Changing an antibody Fv against YhbY

The target was the ribosome assembly RNA-binding protein YhbY from a Marinimicrobia bacterium: MEINSKQKQLLKGVAHNTKPSIIIGKDGLTPGTLQSIKKALESKELIKIKFNAFKDSKNELAKNIELETKSSIISKIGNVFIYFRQNPDIEKRKYFLDKEI

The starting antibody, with its heavy and light chains each numbered sequentially, was: VH: EVQLQESGPSLVKPSQTLSLTCSVTGDPFPTLARSWIRKFPGNKLEYMGYIAYDGDTRYHPSLKSRISITRDTSKNQYYLQLNSVTTEDTATYYCARASLFYWGQGTSVTVSS VL: DIVLTQSPATLSVTPGDSVSLSCRASQSVDDDLHWYQQKSHESPRLLIKYASERASGIPSRFSGSGSGTDFTLSINSVETEDFGMYFCQQSYNTRFTFGGGTKLEIK

Computed backbone of the complex, before any changes:
């Protein structure tokens, strides 16, 4: 799923008070961490990931998370990245990016 | 230090399948996706697609019917297959890490009778 | 897809000149724009990531600026080793695209 710049702005406002869902520690971006991210996106759609380690590589790892999870980065503040992936099941969606014309 | 190296035939006949291998050494991030890119004569670059750590793939829409990206994690190798090639597929082919901040050396492929 | 338009196509300069290369995106890409140098028979070399951050080992004469749709790569006091092709690339979405390139050549 792809989201446009207008939709990103809407989600940034919503994400301001979101607590970190996942922390990337010294073990890095492991298969288990990737699976946890996928599950968090499925249940919450909008998640916050914080890098406590690998800060010099955070931008490359953050882009990789987008590729691996088919999500979109909404916001980047320091070592914190906000990701969004809309649930394909409309009845499970928590965020509606409508105003489709 | 991470190194990516492409290998495969330099000449392929029209209608055949182009098959290339990317060998990766020294990468501290084994869970990164791997990408294929090509550069046409005239210096136009095209992102072809990637394979994710879980094996899921995403391809450029114009290639979707002909392209396959696969891997062998035990050999740390990544493979590009492009079916039904034409002279328009003549290019230098590169593999790269997902961010495109690290590229292989490139391998030149000519499609010609 | 997001189209990146680079200008000029060719830039002829004398070593010691300062130059600016332009990349314009068809829609906002925030700061997700990167610059590469490619010399003949070599792979692309990352120069600038995220619009303005120099990659490791890149001389300070290279700098990047811009955000949104308009981006500039600046080379202060061009050296003979700087001649070659320069590309911009966006990573705003996962369908990465490249600019058409600017050739920097000796006058």
């Amino acid at each position: 799923m792809e989201i446009n710049s207008k939709q990103k702005q809407l989600l940034k406002g919503v994400a301001h008070n979101t607590k970190p869902s996942i922390i990337i520690g010294k073990d890095g971006l492991t298969p288990g961490t990737l699976q946890s991210i996928k599950k968090a996106l499925e249940s919450k759609e909008l998640i916050k990931i914080k890098f406590n380690a690998f800060k010099d590589s955070k931008n490359e790892l953050a882009k990789n998370i987008e590729l691996e999870t088919k999500s979109s980065i909404i916001s980047k503040i320091g070592n914190v990245f906000i990701y969004f992936r809309q649930n394909p099941d409309i009845e499970k969606r928590k965020y509606f990016l409508d105003k489709e014309i | 230090e991470v190194q990516l190296q492409e290998s495969g035939p330099s000449l392929v006949k029209p209608s055949q399948t182009l098959s290339l291998t990317c060998s990766v050494t020294g990468d501290p991030f084994p869970t990164l996706a791997r990408s294929w890119i090509r550069k046409f004569p005239g210096n136009k670059l095209e992102y072809m697609g990637y394979i994710a750590y879980d094996g899921d793939t995403r391809y450029h829409p114009s290639l979707k019917s002909r392209i396959s990206i696969t891997r062998d994690t035990s050999k740390n190798q990544y493979y590009l297959q492009l079916n039904s090639v034409t002279t328009e597929d003549t290019a230098t082919y590169y593999c790269a890490r997902a961010s495109l901040f690290y590229w292989g050396q490139g391998t030149s492929v000519t499609v010609s009778s | 897809d997001i189209v990146l338009t680079q200008s000029p196509a060719t830039l002829s300069v004398t070593p010691g000149d300062s130059v600016s290369l332009s990349c314009r995106a068809s829609q906002s890409v925030d700061d997700d724009l990167h610059w590469y140098q490619q010399k003949s028979h070599e792979s692309p070399r990352l120069l600038i990531k995220y619009a303005s951050e120099r990659a490791s080992g890149i001389p300070s004469r290279f700098s990047g600026s811009g955000s949104g749709t308009d981006f500039t790569l600046s080379i202060n006091s061009v050296e003979t080793e700087d001649f070659g092709m320069y590309f911009c690339q966006q990573s705003y979405n996962t369908r990465f695209t490249f600019g058409g390139g600017t050739k920097l050549e000796i006058k």

All structures and binding outcomes described here were computed, and none was measured.

The first mutant changed L to Y at heavy position 32 and A to Y at heavy position 52. Due to these changes, the predicted interaction was severely undermined. Heavy L32 in CDR-H1 had rested against target N64, and heavy A52 in CDR-H2 against target E68. The mutant could not be placed reliably, perhaps because a ring had no room where alanine had been.

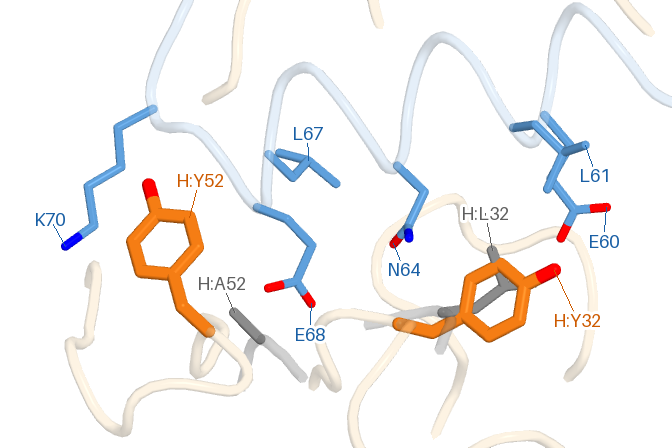
Heavy L32Y and A52Y near target N64 and E68, with old side chains gray, new ones orange and target residues blue. The close-ups each come from a single predicted structure, whose polar contacts are dashed; some don't hold up in repeat predictions, and the text doesn't count them.

Changing S to Y at light position 91 and Y to H at light position 92 left predicted affinity about level with the start. In CDR-L3, light Y91 kept the backbone hydrogen bond to target K63 and added packing, while light H92 hydrogen-bonded to target K8 in place of packing against it. Light F96 lost contact with that K63, so gains and losses may have cancelled.

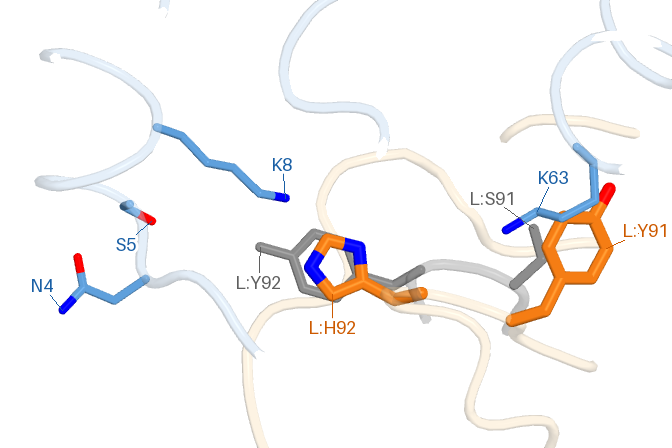
Light S91Y and Y92H with target K8 and K63.

Three heavy changes, P to Y at position 30, T to P at position 31 and R to Y at position 58, registered as probably neutral for predicted affinity. Heavy P31 gave up threonine's hydrogen bond to the target L29 backbone but lay against target L29, T30, P31 and L34, suggesting that nonpolar contact could substitute. The new tyrosines only grazed the target.

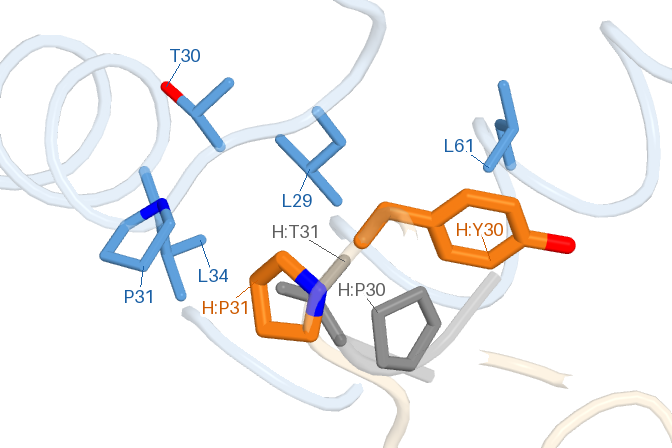
Heavy P30Y and T31P with target L29, T30, P31 and L34.

When A to N at heavy position 33, Y to I at heavy position 50 and S to N at light position 28 were introduced, predicted binding was greatly weakened. No dependable pose emerged. The heavy A33 backbone had hydrogen-bonded to target N64 and E68, and heavy Y50 to the target L67 backbone, so either replacement might have disturbed the fit on this helix. Light S28 had made no lasting contact.

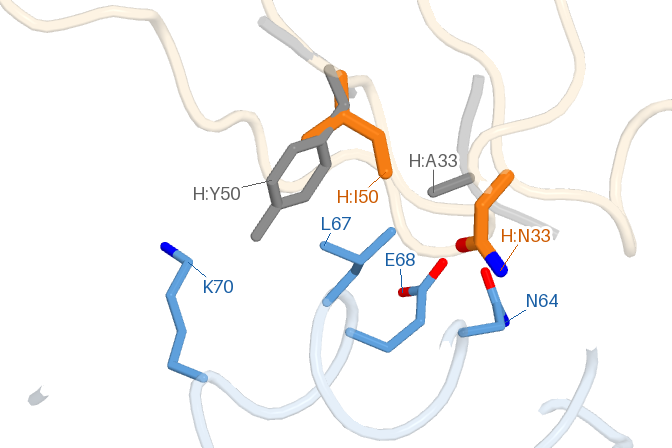
Heavy A33N and Y50I laid onto the earlier design's pose, beside target N64, L67 and E68.

With L to N at heavy position 32 and F to D at light position 96, the modelled interaction was largely undisturbed. Light D96 replaced packing on target K63 with a salt bridge, an alternative suited to lysine's long chain and charged tip. Heavy N32 only brushed target N64 and E68, and heavy S99 lost its hydrogen bond to target E60, possibly offsetting the bridge.

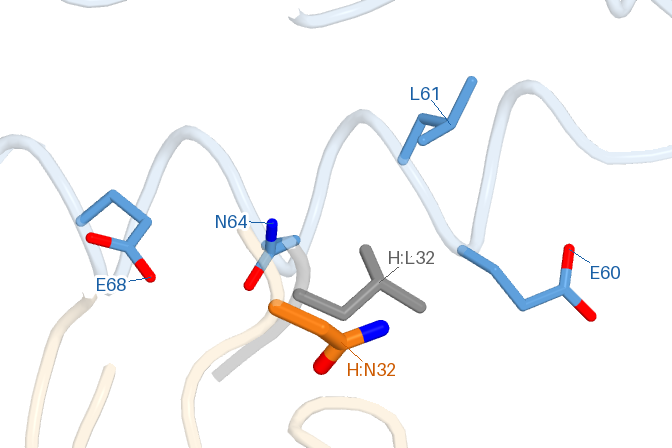
Heavy L32N with target N64 and E68.

A mutant with A to L at heavy position 33, D to W at heavy position 54 and R to Y at heavy position 58 fell far below the start in predicted affinity. Heavy L33 added packing but lost the backbone bond to target E68, and heavy Y50 lost its bond to target L67, hinting at crowding. Heavy W54 exchanged a salt bridge with target K38 for contact with target P31. Heavy Y58 made no stable contact.

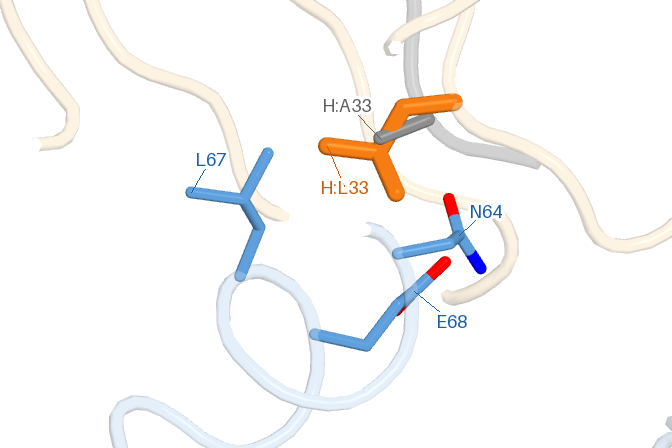
Heavy A33L with target N64, L67 and E68.

Changing P to N at heavy position 30 and D to Y at heavy position 56 signalled a gain in predicted affinity. Heavy Y56 packed against target K70 where aspartate had formed a salt bridge; a ring can cover lysine's hydrocarbon stem, whereas exposed salt bridges often contribute little. Position 30 had no persistent contact either way, though removing proline might have relaxed the loop. Both changes entered the running best.

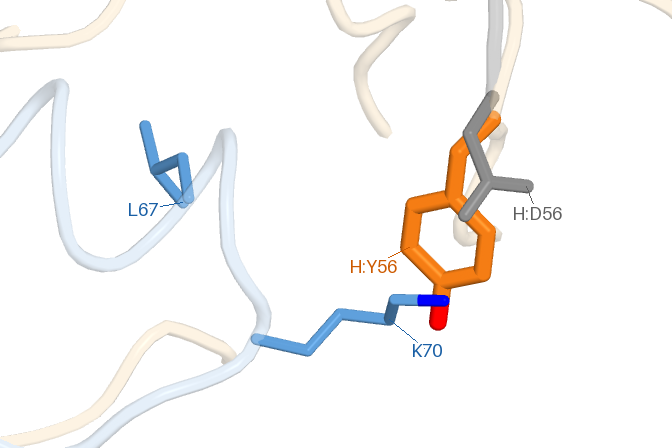
Heavy D56Y with target L67 and K70.

When S to Y at heavy position 99 and N to D at light position 93 were introduced into the running best, predicted binding was weakened. In CDR-H3, heavy Y99 packed against target E60 and K63 but lacked serine's hydrogen bond to the glutamate. Light D93 brought a negative charge close to target E2. Repulsion or the added bulk could explain the loss.

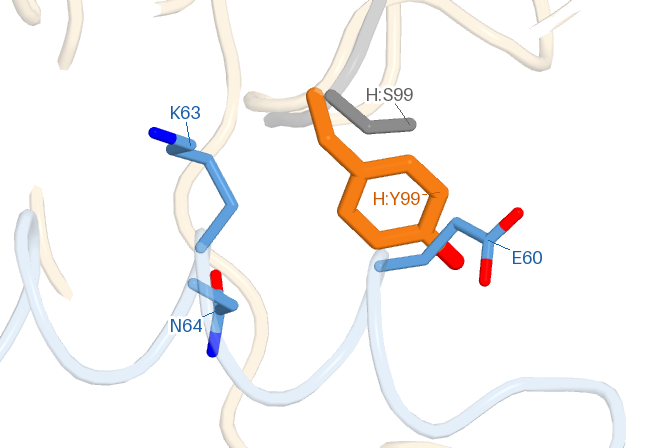
Heavy S99Y with target E60, K63 and N64.

After Y to L at heavy position 50, S to T at light position 91 and T to S at light position 94, the predicted interaction was about as strong as before. Heavy L50 still touched target L67 but could not hydrogen-bond to it, and heavy A33 lost its bond to target E68. Light S94 gained hydrogen bonds to target E66 and L67, and light T91 added packing on target K63, perhaps compensating.

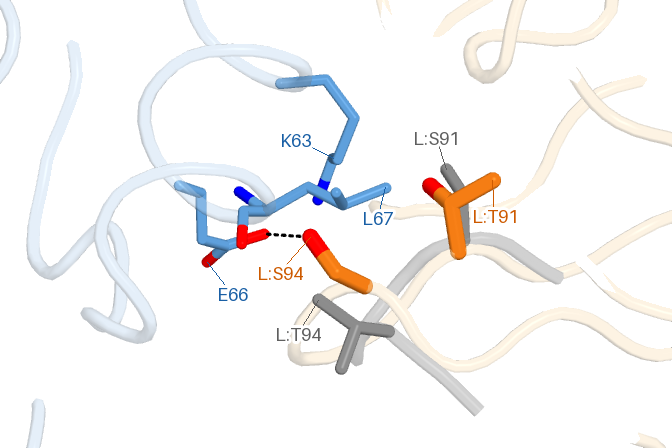
Light S91T and T94S with target K63, E66 and L67.

The mutant with T to V at heavy position 31 and S to G at heavy position 99 surpassed the running best in predicted affinity. Valine, shaped like threonine but without its hydroxyl, lay against target L29, T30, P31 and L34, a mostly nonpolar patch that plausibly suited it. Heavy G99 gave up the hydrogen bond to target E60 and only grazed target K63, so that bond appeared dispensable. Both changes were carried forward.

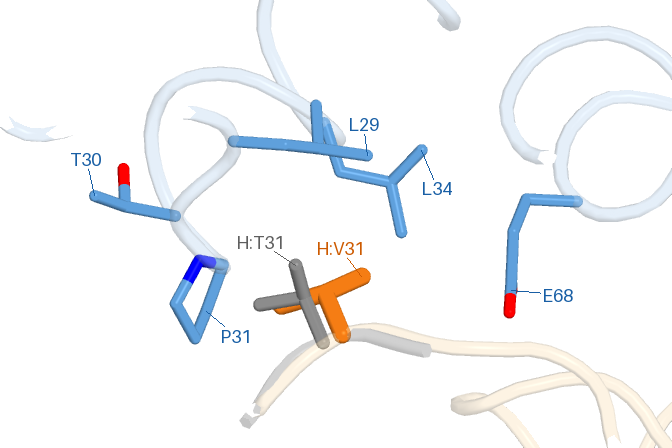
Heavy T31V with target L29, T30, P31 and L34.

Changing Y to W at heavy position 56, Y to W at light position 92 and F to G at light position 96 pointed to a large loss of predicted affinity. Heavy W56 still packed against target K70. Light W92 reached target N4 but lost a backbone bond to target K8. Light G96 left target K63 without the packing or salt bridge that phenylalanine or aspartate had supplied, a plausible contributor.

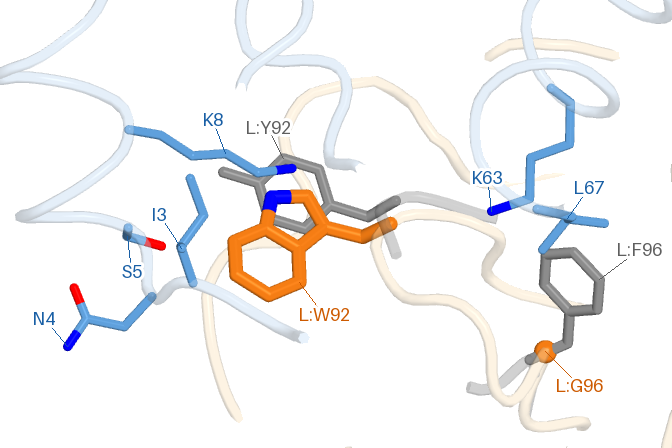
Light Y92W and F96G with target N4, K8 and K63.

When L to F at heavy position 32 and D to S at light position 31 were introduced, predicted binding was essentially unchanged. Heavy F32 kept the contact with target N64 and extended to target L61, while light S31 in CDR-L1 lost aspartate's marginal contact with target K76. The changes might have been individually neutral or mutually offsetting, and neither was kept at this stage.

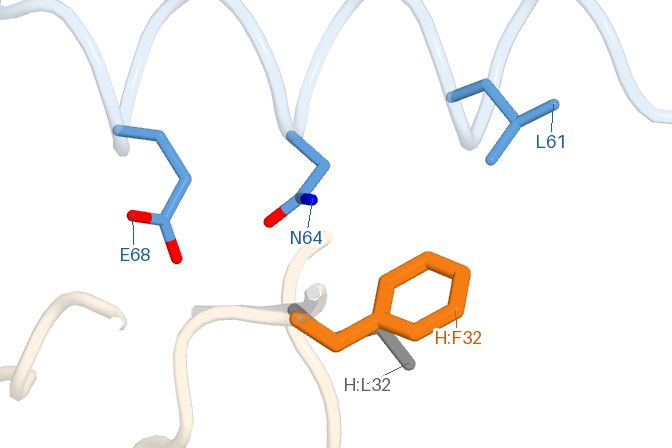
Heavy L32F with target L61 and N64.

Due to A to K at heavy position 33 and Y to R at heavy position 56, the predicted interaction was badly undermined. The complex had no trustworthy pose. Lysine was probably too long for the place where heavy A33 met target N64, L67 and E68, and arginine would have set a positive charge near target K70, where tyrosine had packed.

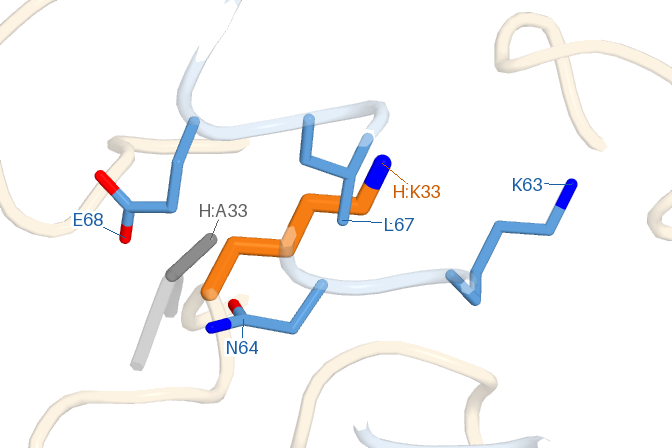
Heavy A33K laid onto the earlier design's pose, beside target N64, L67 and E68.

With Y to W at heavy position 50 and N to S at light position 93, predicted affinity dropped far below the running best. Heavy W50 touched target L67 but lost the hydrogen bond to its backbone. The leucine mutant had lost that bond without an overall penalty, so tryptophan's bulk might have mattered. Light S93 also retained little of asparagine's contact with target E2.

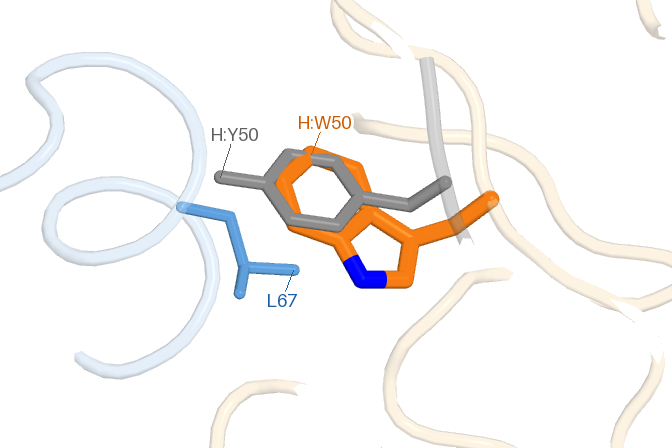
Heavy Y50W with target L67.

Changing A to P at heavy position 52 and N to E at light position 93 indicated a steep decline in predicted affinity. Heavy P52 still packed against target E68, and light E93 against target E2, so the contacts offered little explanation. Proline might have strained CDR-H2, or the two glutamates might have repelled each other.

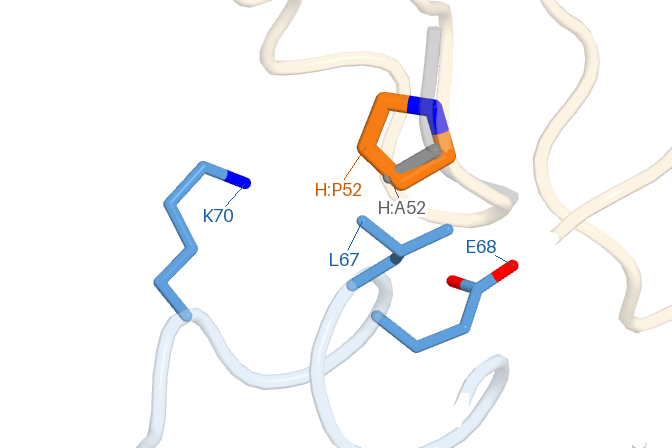
Heavy A52P with target L67, E68 and K70.

When F to Y at heavy position 29 and Y to R at heavy position 53 were introduced, predicted binding was weakened. Heavy Y29 lay against target T30 and P31, whereas phenylalanine had met target F54 and L61. Heavy R53 kept the backbone bond to target E68 and the contact with target P31 but lost target L34. Both replacements were more polar and gave up hydrophobic partners, a likely cost.

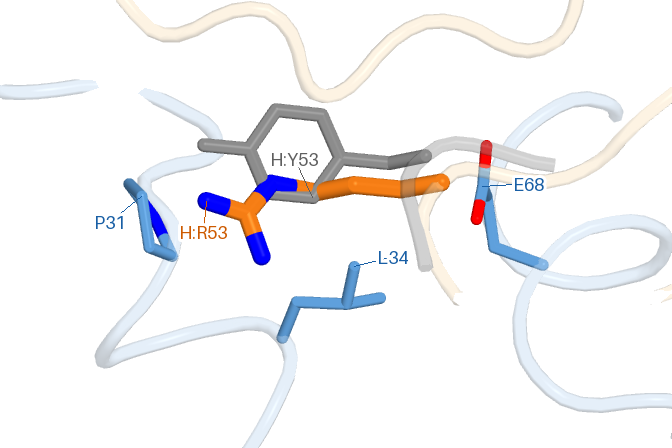
Heavy Y53R with target P31, L34 and E68.

With L to F at heavy position 32, R to W at heavy position 34 and V to I at light position 29, the predicted interaction was reinforced. Heavy F32 again spanned target L61 and N64, and heavy N30 now touched target L29 and L61 and hydrogen-bonded to the former's backbone. Heavy W34 and light I29 had no steady target contacts. Since phenylalanine had brought no gain with its earlier partner, these two may have helped indirectly by shaping the loops. All three changes were kept.

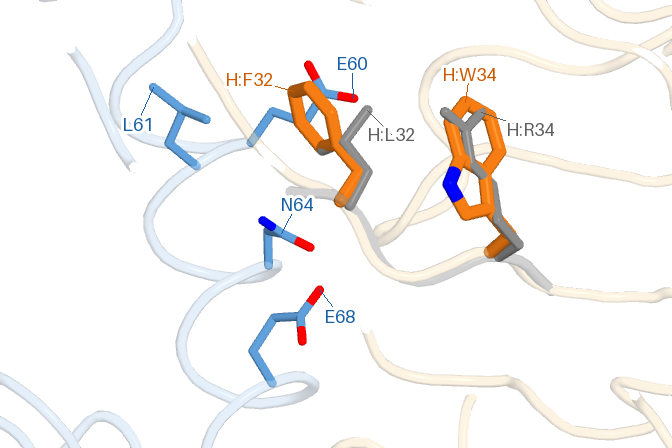
Heavy L32F and R34W with target E60, L61, N64 and E68.

This mutant was the best overall, far ahead of the start in predicted binding and with a confidently modelled interface. It carried heavy N30, V31, F32, W34, Y56 and G99, and light I29: VH: EVQLQESGPSLVKPSQTLSLTCSVTGDPFNVFAWSWIRKFPGNKLEYMGYIAYDGYTRYHPSLKSRISITRDTSKNQYYLQLNSVTTEDTATYYCARAGLFYWGQGTSVTVSS VL: DIVLTQSPATLSVTPGDSVSLSCRASQSIDDDLHWYQQKSHESPRLLIKYASERASGIPSRFSGSGSGTDFTLSINSVETEDFGMYFCQQSYNTRFTFGGGTKLEIK

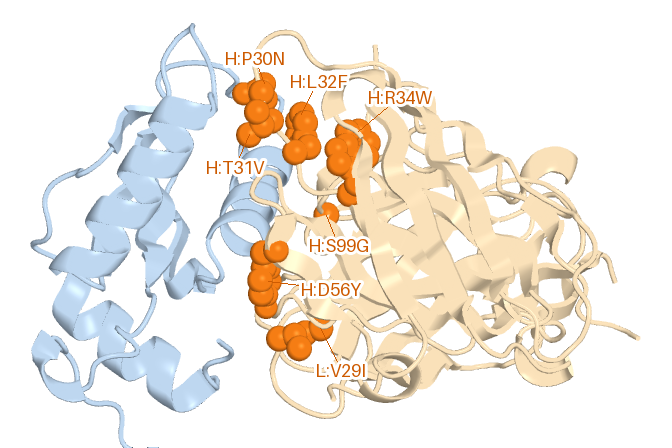
The final complex, with the target pale blue, the binder pale orange and side chains that differ from the start as orange spheres.

The predictions favored a close fit along the target helix from N59 to E68, although no change was tested alone. Heavy A33 hydrogen-bonded through its backbone to target N64 and E68, heavy A52 and Y50 lay against target E68 and L67, and light F96 covered target K63. Nonpolar or aromatic side chains were favored alongside: heavy F29 at target F54, heavy V31 and Y53 at target P31, heavy F32 at target L61, and heavy Y56 at target K70. Heavy N30 added a hydrogen bond to the target L29 backbone. Salt bridges joined heavy D54 to target K38, heavy R97 to target E60, light D31 and D32 to target K76, and light R95 to target E2.

The predictions argued for keeping alanine at heavy positions 33 and 52, a small residue at heavy position 99, and asparagine at light position 93. They argued against acids facing target E2, arginine at heavy position 53 or 56, tryptophan at heavy position 50 and glycine at light position 96.